User: A glutamate on one of the target's helices sits among tyrosine, leucine, lysine and serine side chains from an antibody. What are these proteins?

Model: The target is a DUF695 domain-containing protein from unclassified Pelagibacteraceae, possibly just one domain of it. The binder is an antibody Fv. All structures and binding effects here are computed predictions, not measurements.

User: The target sequence is: MNFVGTTTYEGTKKDADELYSMFKDDLAKCTSSFEWAHIREGKMIFIANVTDEEKFYALFEDQRSKDWNAKFNAKDEAWKLEKIM

The starting binder is: VH: DVQLQESGPSLVKPSQTLSLTCSVTGDVISLDSVSWIRKFPGNRLEYMGYVTYDGKTFYNPSLKSRISITRDTSKNQYYLDLNSVTTEDTATYYCANLKTGYWGQGTLVTVSA VL: DIVLTQSPATLSVTPGNSVSLSCRASQSVLFLLHWYQQKSHESPRLLIKYFKFRESGIPSRFRGRGRGTRFRLSINSVETEDFGMYFCQQSKRVNVTFGGGTKLEIK

How do they meet?

Model: Numbering runs sequentially along each chain, with H: marking the heavy chain, L: the light chain, and no prefix the target. That glutamate is E61. Light-chain CDR1 and CDR2 cover it and nearby Y57 and F60, while heavy-chain CDR2 reaches Q63 and D67. Each candidate is built on and compared with the baseline, the best design so far.

User: If the binder carried Y to E at position L:50 and S to R at position L:91, would it bind more strongly?

Model: No, predicted binding weakens sharply, and no reliable pose emerges. In the baseline both residues hydrogen-bond to E61, and L:Y50 also lies against E54, Y57 and A58. Glutamate may be repelled by this acidic helix, and arginine may be too bulky.

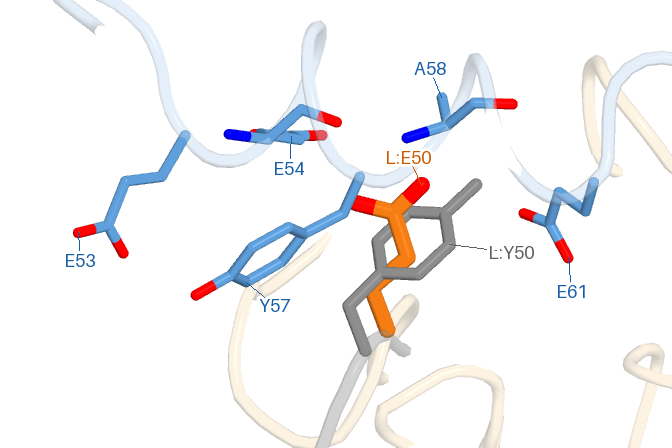
Y to E at position L:50 near E54, Y57 and E61, with the old side chain gray, the new one orange and target residues blue. Throughout, dashed lines are the polar contacts of just the one model drawn; the text follows the consensus of the predictions, so the two can differ.

User: Give a verdict on L to F at positions L:30 and L:32, with S to H at position L:91: tighter, looser or the same?

Model: Much looser, as modelled. L:F32 still meets F60 and E61, but L:F30 loses the leucine's contact with D76 and E77. L:H91 trades a hydrogen bond to E61 for a backbone one to K66, and framework residue L:K49 loses its E61 salt bridge. The larger rings may crowd the interface.

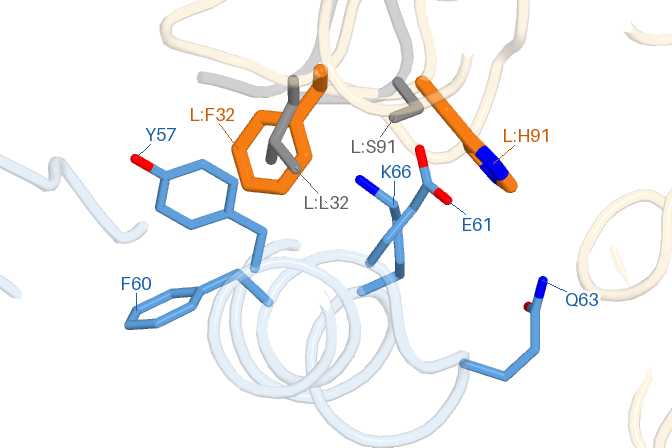
L to F at position L:32 and S to H at position L:91, near F60, E61 and K66.

User: What's the binding verdict on L to F at position L:32 with R to Y at position L:93?

Model: Unfavorable: far weaker predicted binding. L:F32 adds contact with Y57, but L:Y93 gives up a glancing touch on K66, H:Y50 loses Q63 and L:F31 loses F60. One residue's gain can coincide with losses elsewhere.

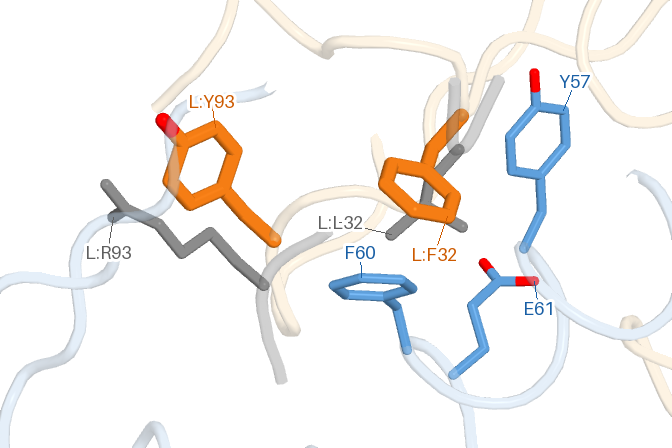
L to F at position L:32 and R to Y at position L:93, with Y57, F60 and E61.

User: Would V to L at position H:34, Y to K at position H:53 and N to P at position L:95 strengthen the grip?

Model: No, the predicted grip weakens. None of these positions steadily touches the target before or after, and L:K92 even gains a salt bridge to D76, so the contacts don't explain it.

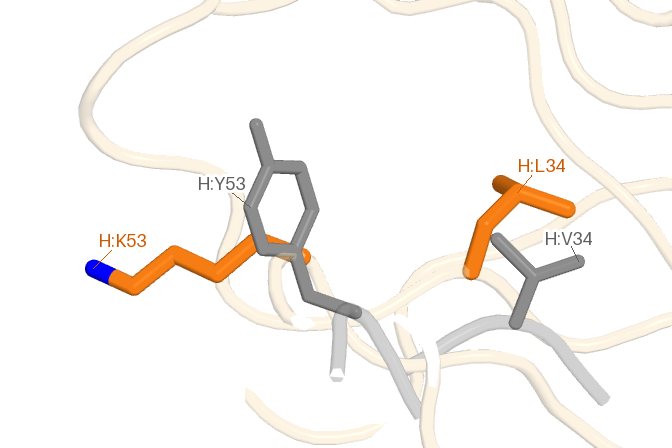
V to L at position H:34 and Y to K at position H:53, with no target residue close enough to draw.

User: With F to Y at positions L:31 and L:53, and F to L at position L:51, would binding get stronger?

Model: No, it is predicted to weaken. L:Y53 gains a hydrogen bond to E53 but leaves Y57, as does L:L51, while L:Y31 swaps F60 for K80. Although L:L32 now reaches Y57, thinner aromatic packing plausibly outweighs the gains.

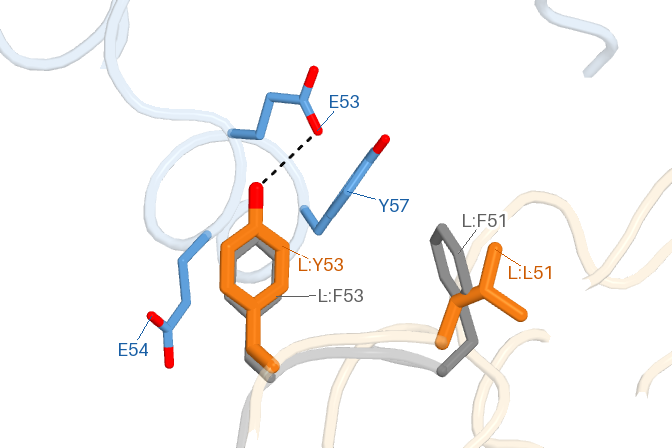
F to Y at position L:53 and F to L at position L:51, near E53, E54 and Y57.

User: Tighter, looser or the same for T to N at position H:52 with Y to N at position L:50?

Model: Much looser, by prediction. Position H:52 only grazes the target either way. L:N50 keeps Y57 but loses E54, A58 and E61, suggesting that asparagine is too short to replace the tyrosine.

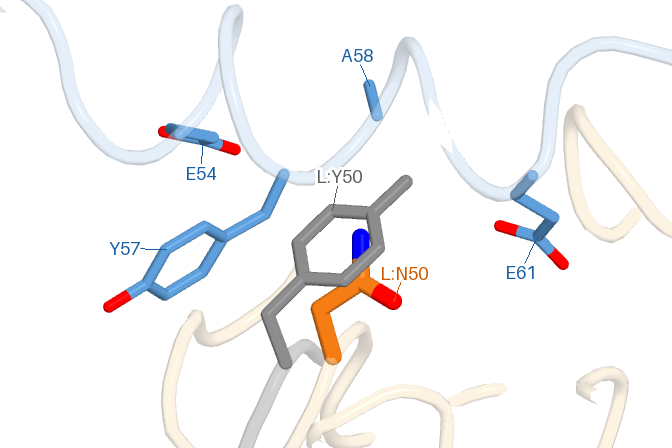
Y to N at position L:50, near E54, Y57, A58 and E61.

User: What's the verdict on F to S at position L:31, L to G at position L:32 and F to Y at position L:53?

Model: Unfavorable: computed binding falls steeply, with no dependable pose. Serine and glycine remove the hydrophobic side chains that cover F60, a likely cost, though the tyrosine's share is unknown.

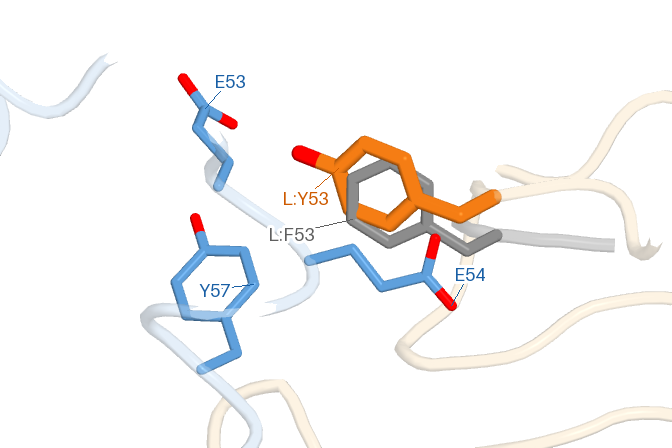
F to Y at position L:53, near E53, E54 and Y57.

User: Would G to A at position H:101 and V to D at position L:94 strengthen the grip?

Model: Yes, predicted binding strengthens, and this becomes the baseline. In light-chain CDR3, valine simply rests against K66, whereas L:D94 forms a salt bridge with it and hydrogen-bonds to Q63, despite nearby D67's like charge. L:K49 also shifts its salt bridge from E61 to E54. The polar pairing probably helps, but H:A101, which makes no steady contact, could contribute indirectly.

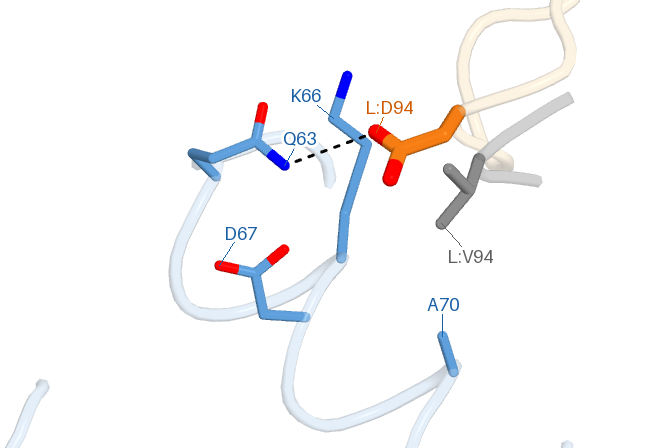
V to D at position L:94, near Q63, K66 and D67.

User: If the binder carried L to K at position L:30 and D to Q at position L:94, would binding improve?

Model: No, predicted binding drops greatly, and the pose changes. L:K30 loses the leucine's packing on F60, D76 and E77, and neutral L:Q94 holds neither Q63 nor K66. Either loss could unseat the binder.

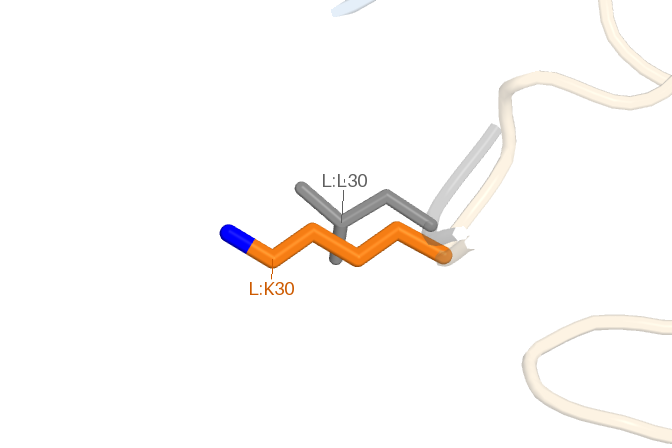
L to K at position L:30, with the old binder laid onto the new pose and no target residue close enough to draw.

User: Give a verdict on S to Q at position H:33 with S to G at position L:91.

Model: Tighter, as modelled, so both edits join the baseline. The longer H:Q33 hydrogen-bonds to Q63, where serine made no steady contact, and H:Y50 packs there too. L:G91 gives up its hydrogen bond to E61, but L:H34 supplies one, perhaps using the freed space.

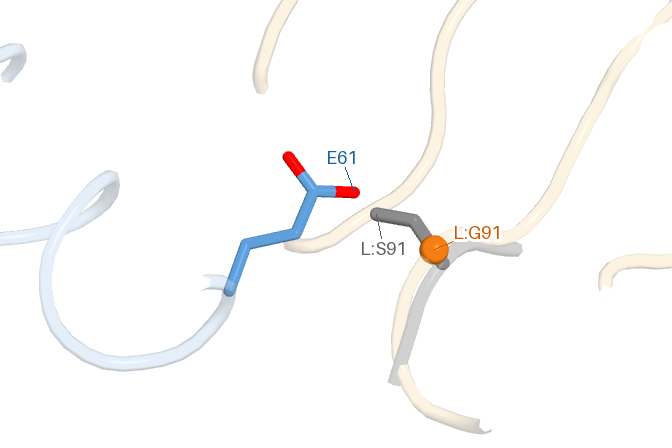
S to G at position L:91, beside E61.

User: What's the verdict on Y to F at position H:50, K to L at position L:49 and F to V at position L:53?

Model: Unfavorable: far weaker predicted binding and no trustworthy pose. The edits remove a hydroxyl suited to Q63, the charge paired with E54, and a ring spanning E53, E54 and Y57. Any of these could matter.

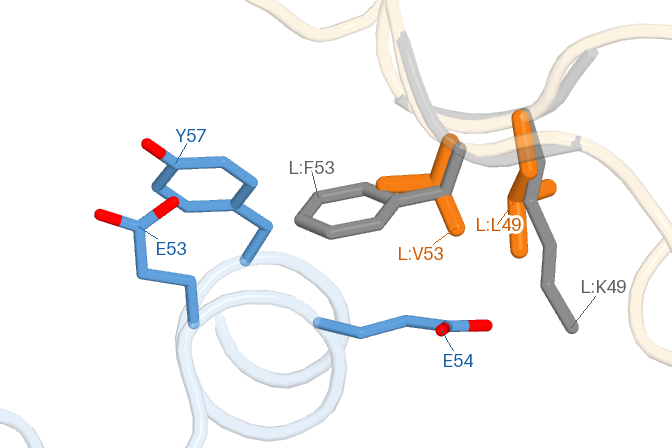
F to V at position L:53 and K to L at position L:49, laid onto the baseline pose near E53, E54 and Y57.

User: Would Q to R at position H:33, Y to M at position L:50 and F to Y at position L:51 strengthen the grip?

Model: No, the predicted grip is far weaker, and the pose is uncertain. Methionine lacks the ring and hydroxyl that L:Y50 offers Y57 and E61. The other edits may also disturb baseline contacts with Q63 and Y57.

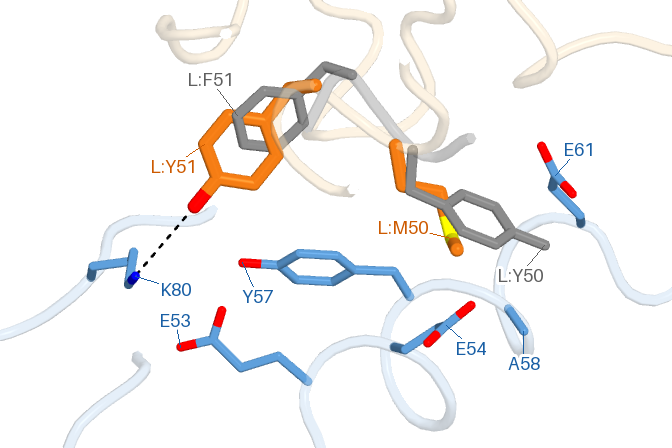
Y to M at position L:50 and F to Y at position L:51, near Y57, E61 and K80.

User: With Y to H at position H:50, H to S at position L:34 and R to W at position L:93, would binding get stronger?

Model: No, it is expected to weaken greatly. H:H50 only brushes Q63, L:S34 loses the E61 hydrogen bond, and H:K56 loses its salt bridge to D67. The shorter side chains seem unable to reach their partners, while L:W93 merely grazes K66, as arginine does.

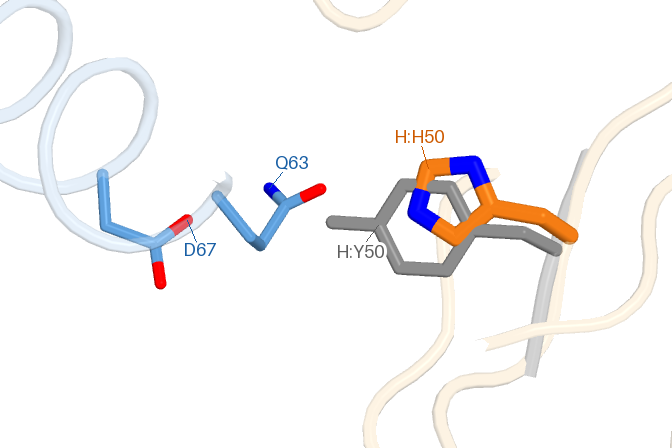
Y to H at position H:50, near Q63 and D67.

User: Tighter, looser or the same for L to V at position L:30 with F to W at position L:53?

Model: Much looser, by prediction. The shorter L:V30 loses D76, and L:W53 keeps E54 and Y57 but loses E53. A bigger ring does not necessarily cover more of the target.

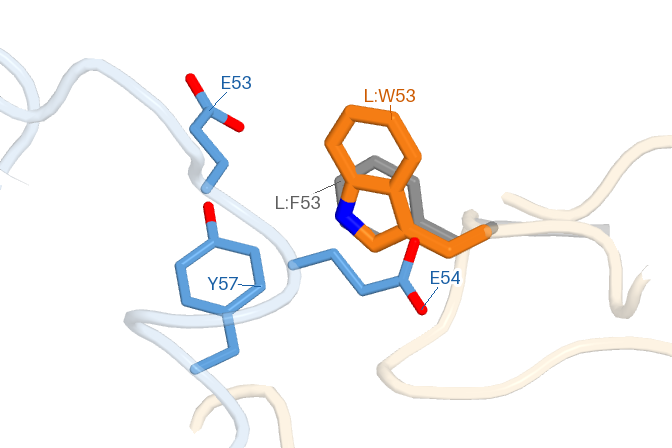
F to W at position L:53, near E53, E54 and Y57.

User: What's the verdict on Y to L at position L:50 with R to W at position L:93?

Model: Unfavorable: much weaker computed binding, without a reliable pose. L:R93 hardly meets the target, so suspicion falls on the leucine, which cannot reproduce tyrosine's hydrogen bond to E61.

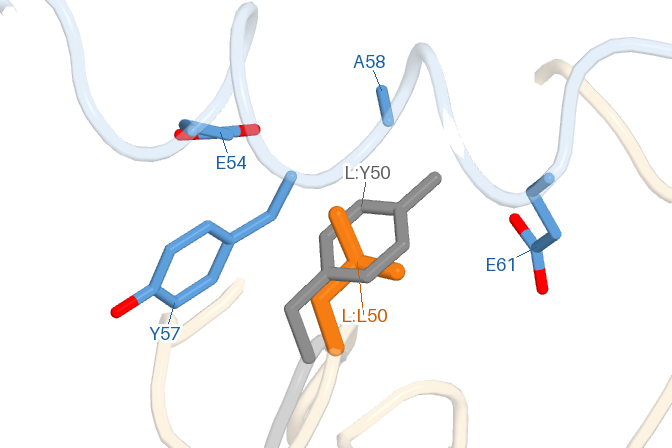
Y to L at position L:50, near Y57, A58 and E61.

User: Would Y to S at position H:50, F to I at position L:31 and Y to H at position L:50 strengthen the grip?

Model: No, predicted binding weakens sharply, and no credible pose results. The baseline rings here cover Q63, F60, Y57 and E61, and smaller replacements probably leave gaps.

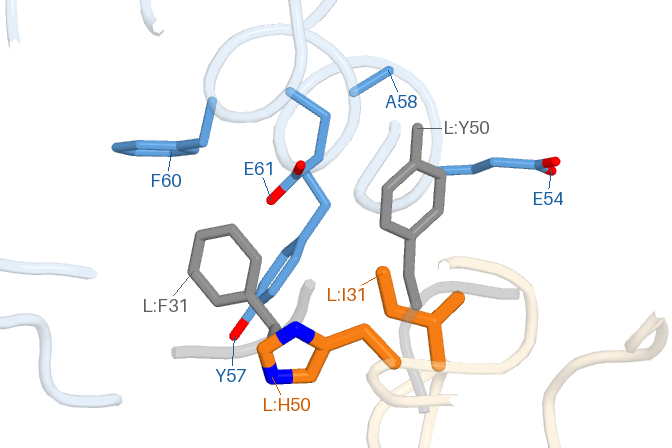
Y to H at position L:50 and F to I at position L:31, near Y57, F60 and E61.

User: If the binder carried G to S at position L:91 and D to L at position L:94, would it bind more strongly?

Model: No, predicted binding stays about the same, and the baseline stands. L:S91 takes back the E61 hydrogen bond from L:H34. L:L94 trades the bond to Q63 for packing on K66 and A70, and removes the negative charge beside D67. Gains and losses appear to balance.

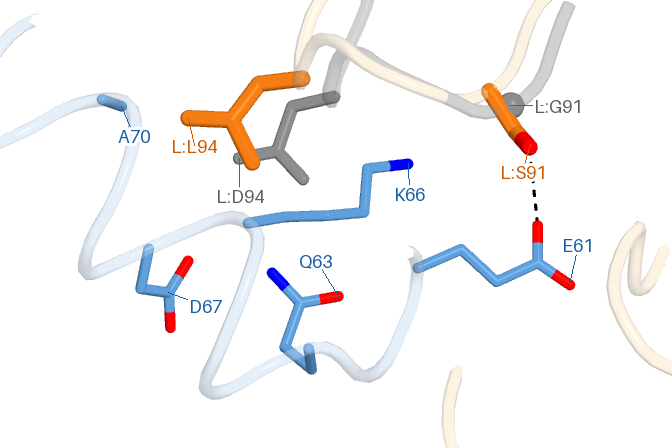
D to L at position L:94 and G to S at position L:91, near E61, Q63, K66 and A70.

User: Give a verdict on T to D at position H:52, D to S at position H:54 and N to P at position L:95.

Model: Tighter, as modelled, and all are carried forward. None steadily touches the target before or after, but L:D94 regains a K66 salt bridge that had lapsed in the baseline. Proline might stiffen that loop, though it also appears in an earlier candidate with weaker predicted binding, so the credit is unclear.

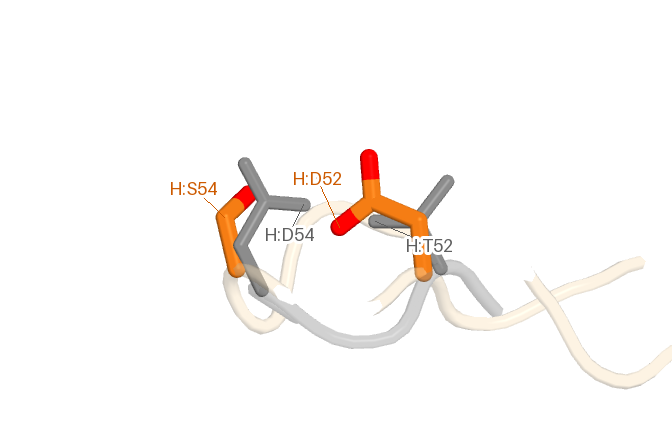
T to D at position H:52 and D to S at position H:54, with no target residue close enough to draw.

User: Which design is best overall?

Model: That last candidate, with a confidently modelled interface and far stronger predicted binding than the start. It carries H:Q33, H:D52, H:S54, H:A101, L:G91, L:D94 and L:P95.

Its sequence is: VH: DVQLQESGPSLVKPSQTLSLTCSVTGDVISLDQVSWIRKFPGNRLEYMGYVDYSGKTFYNPSLKSRISITRDTSKNQYYLDLNSVTTEDTATYYCANLKTAYWGQGTLVTVSA VL: DIVLTQSPATLSVTPGNSVSLSCRASQSVLFLLHWYQQKSHESPRLLIKYFKFRESGIPSRFRGRGRGTRFRLSINSVETEDFGMYFCQQGKRDPVTFGGGTKLEIK

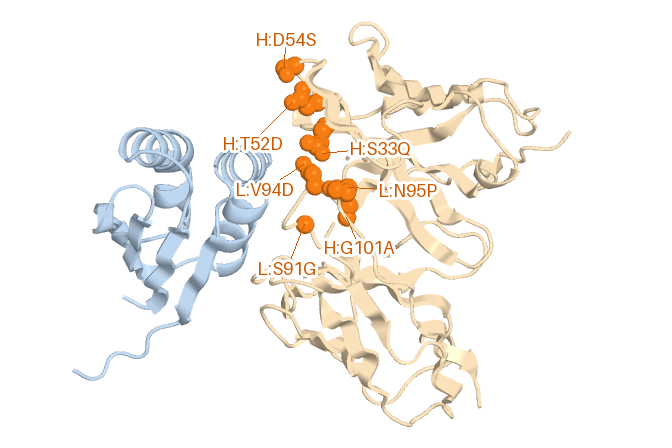
The final complex, with the target pale blue, the binder pale orange and side chains that differ from the start as orange spheres.

User: What does this target want from a binder?

Model: The predictions favor aromatic and hydrophobic cover for Y57 and F60, from L:F31, L:L32, L:Y50, L:F51 and L:F53, with L:L30 against D76. Polar partners surround this core: L:Y50 and L:H34 for E61, H:Q33 and H:Y50 for Q63, and lysines at L:49, L:52 and H:56 for E54, E53 and D67. Aspartate at L:94 suits Q63 and K66, although leucine does about as well alongside L:S91.

They favor keeping L:91 small, and argue against replacing either chain's Y50, resizing L:L30 or L:L32, or altering L:F53. Because every candidate combines edits, these preferences are inferences from patterns, with no single edit isolated.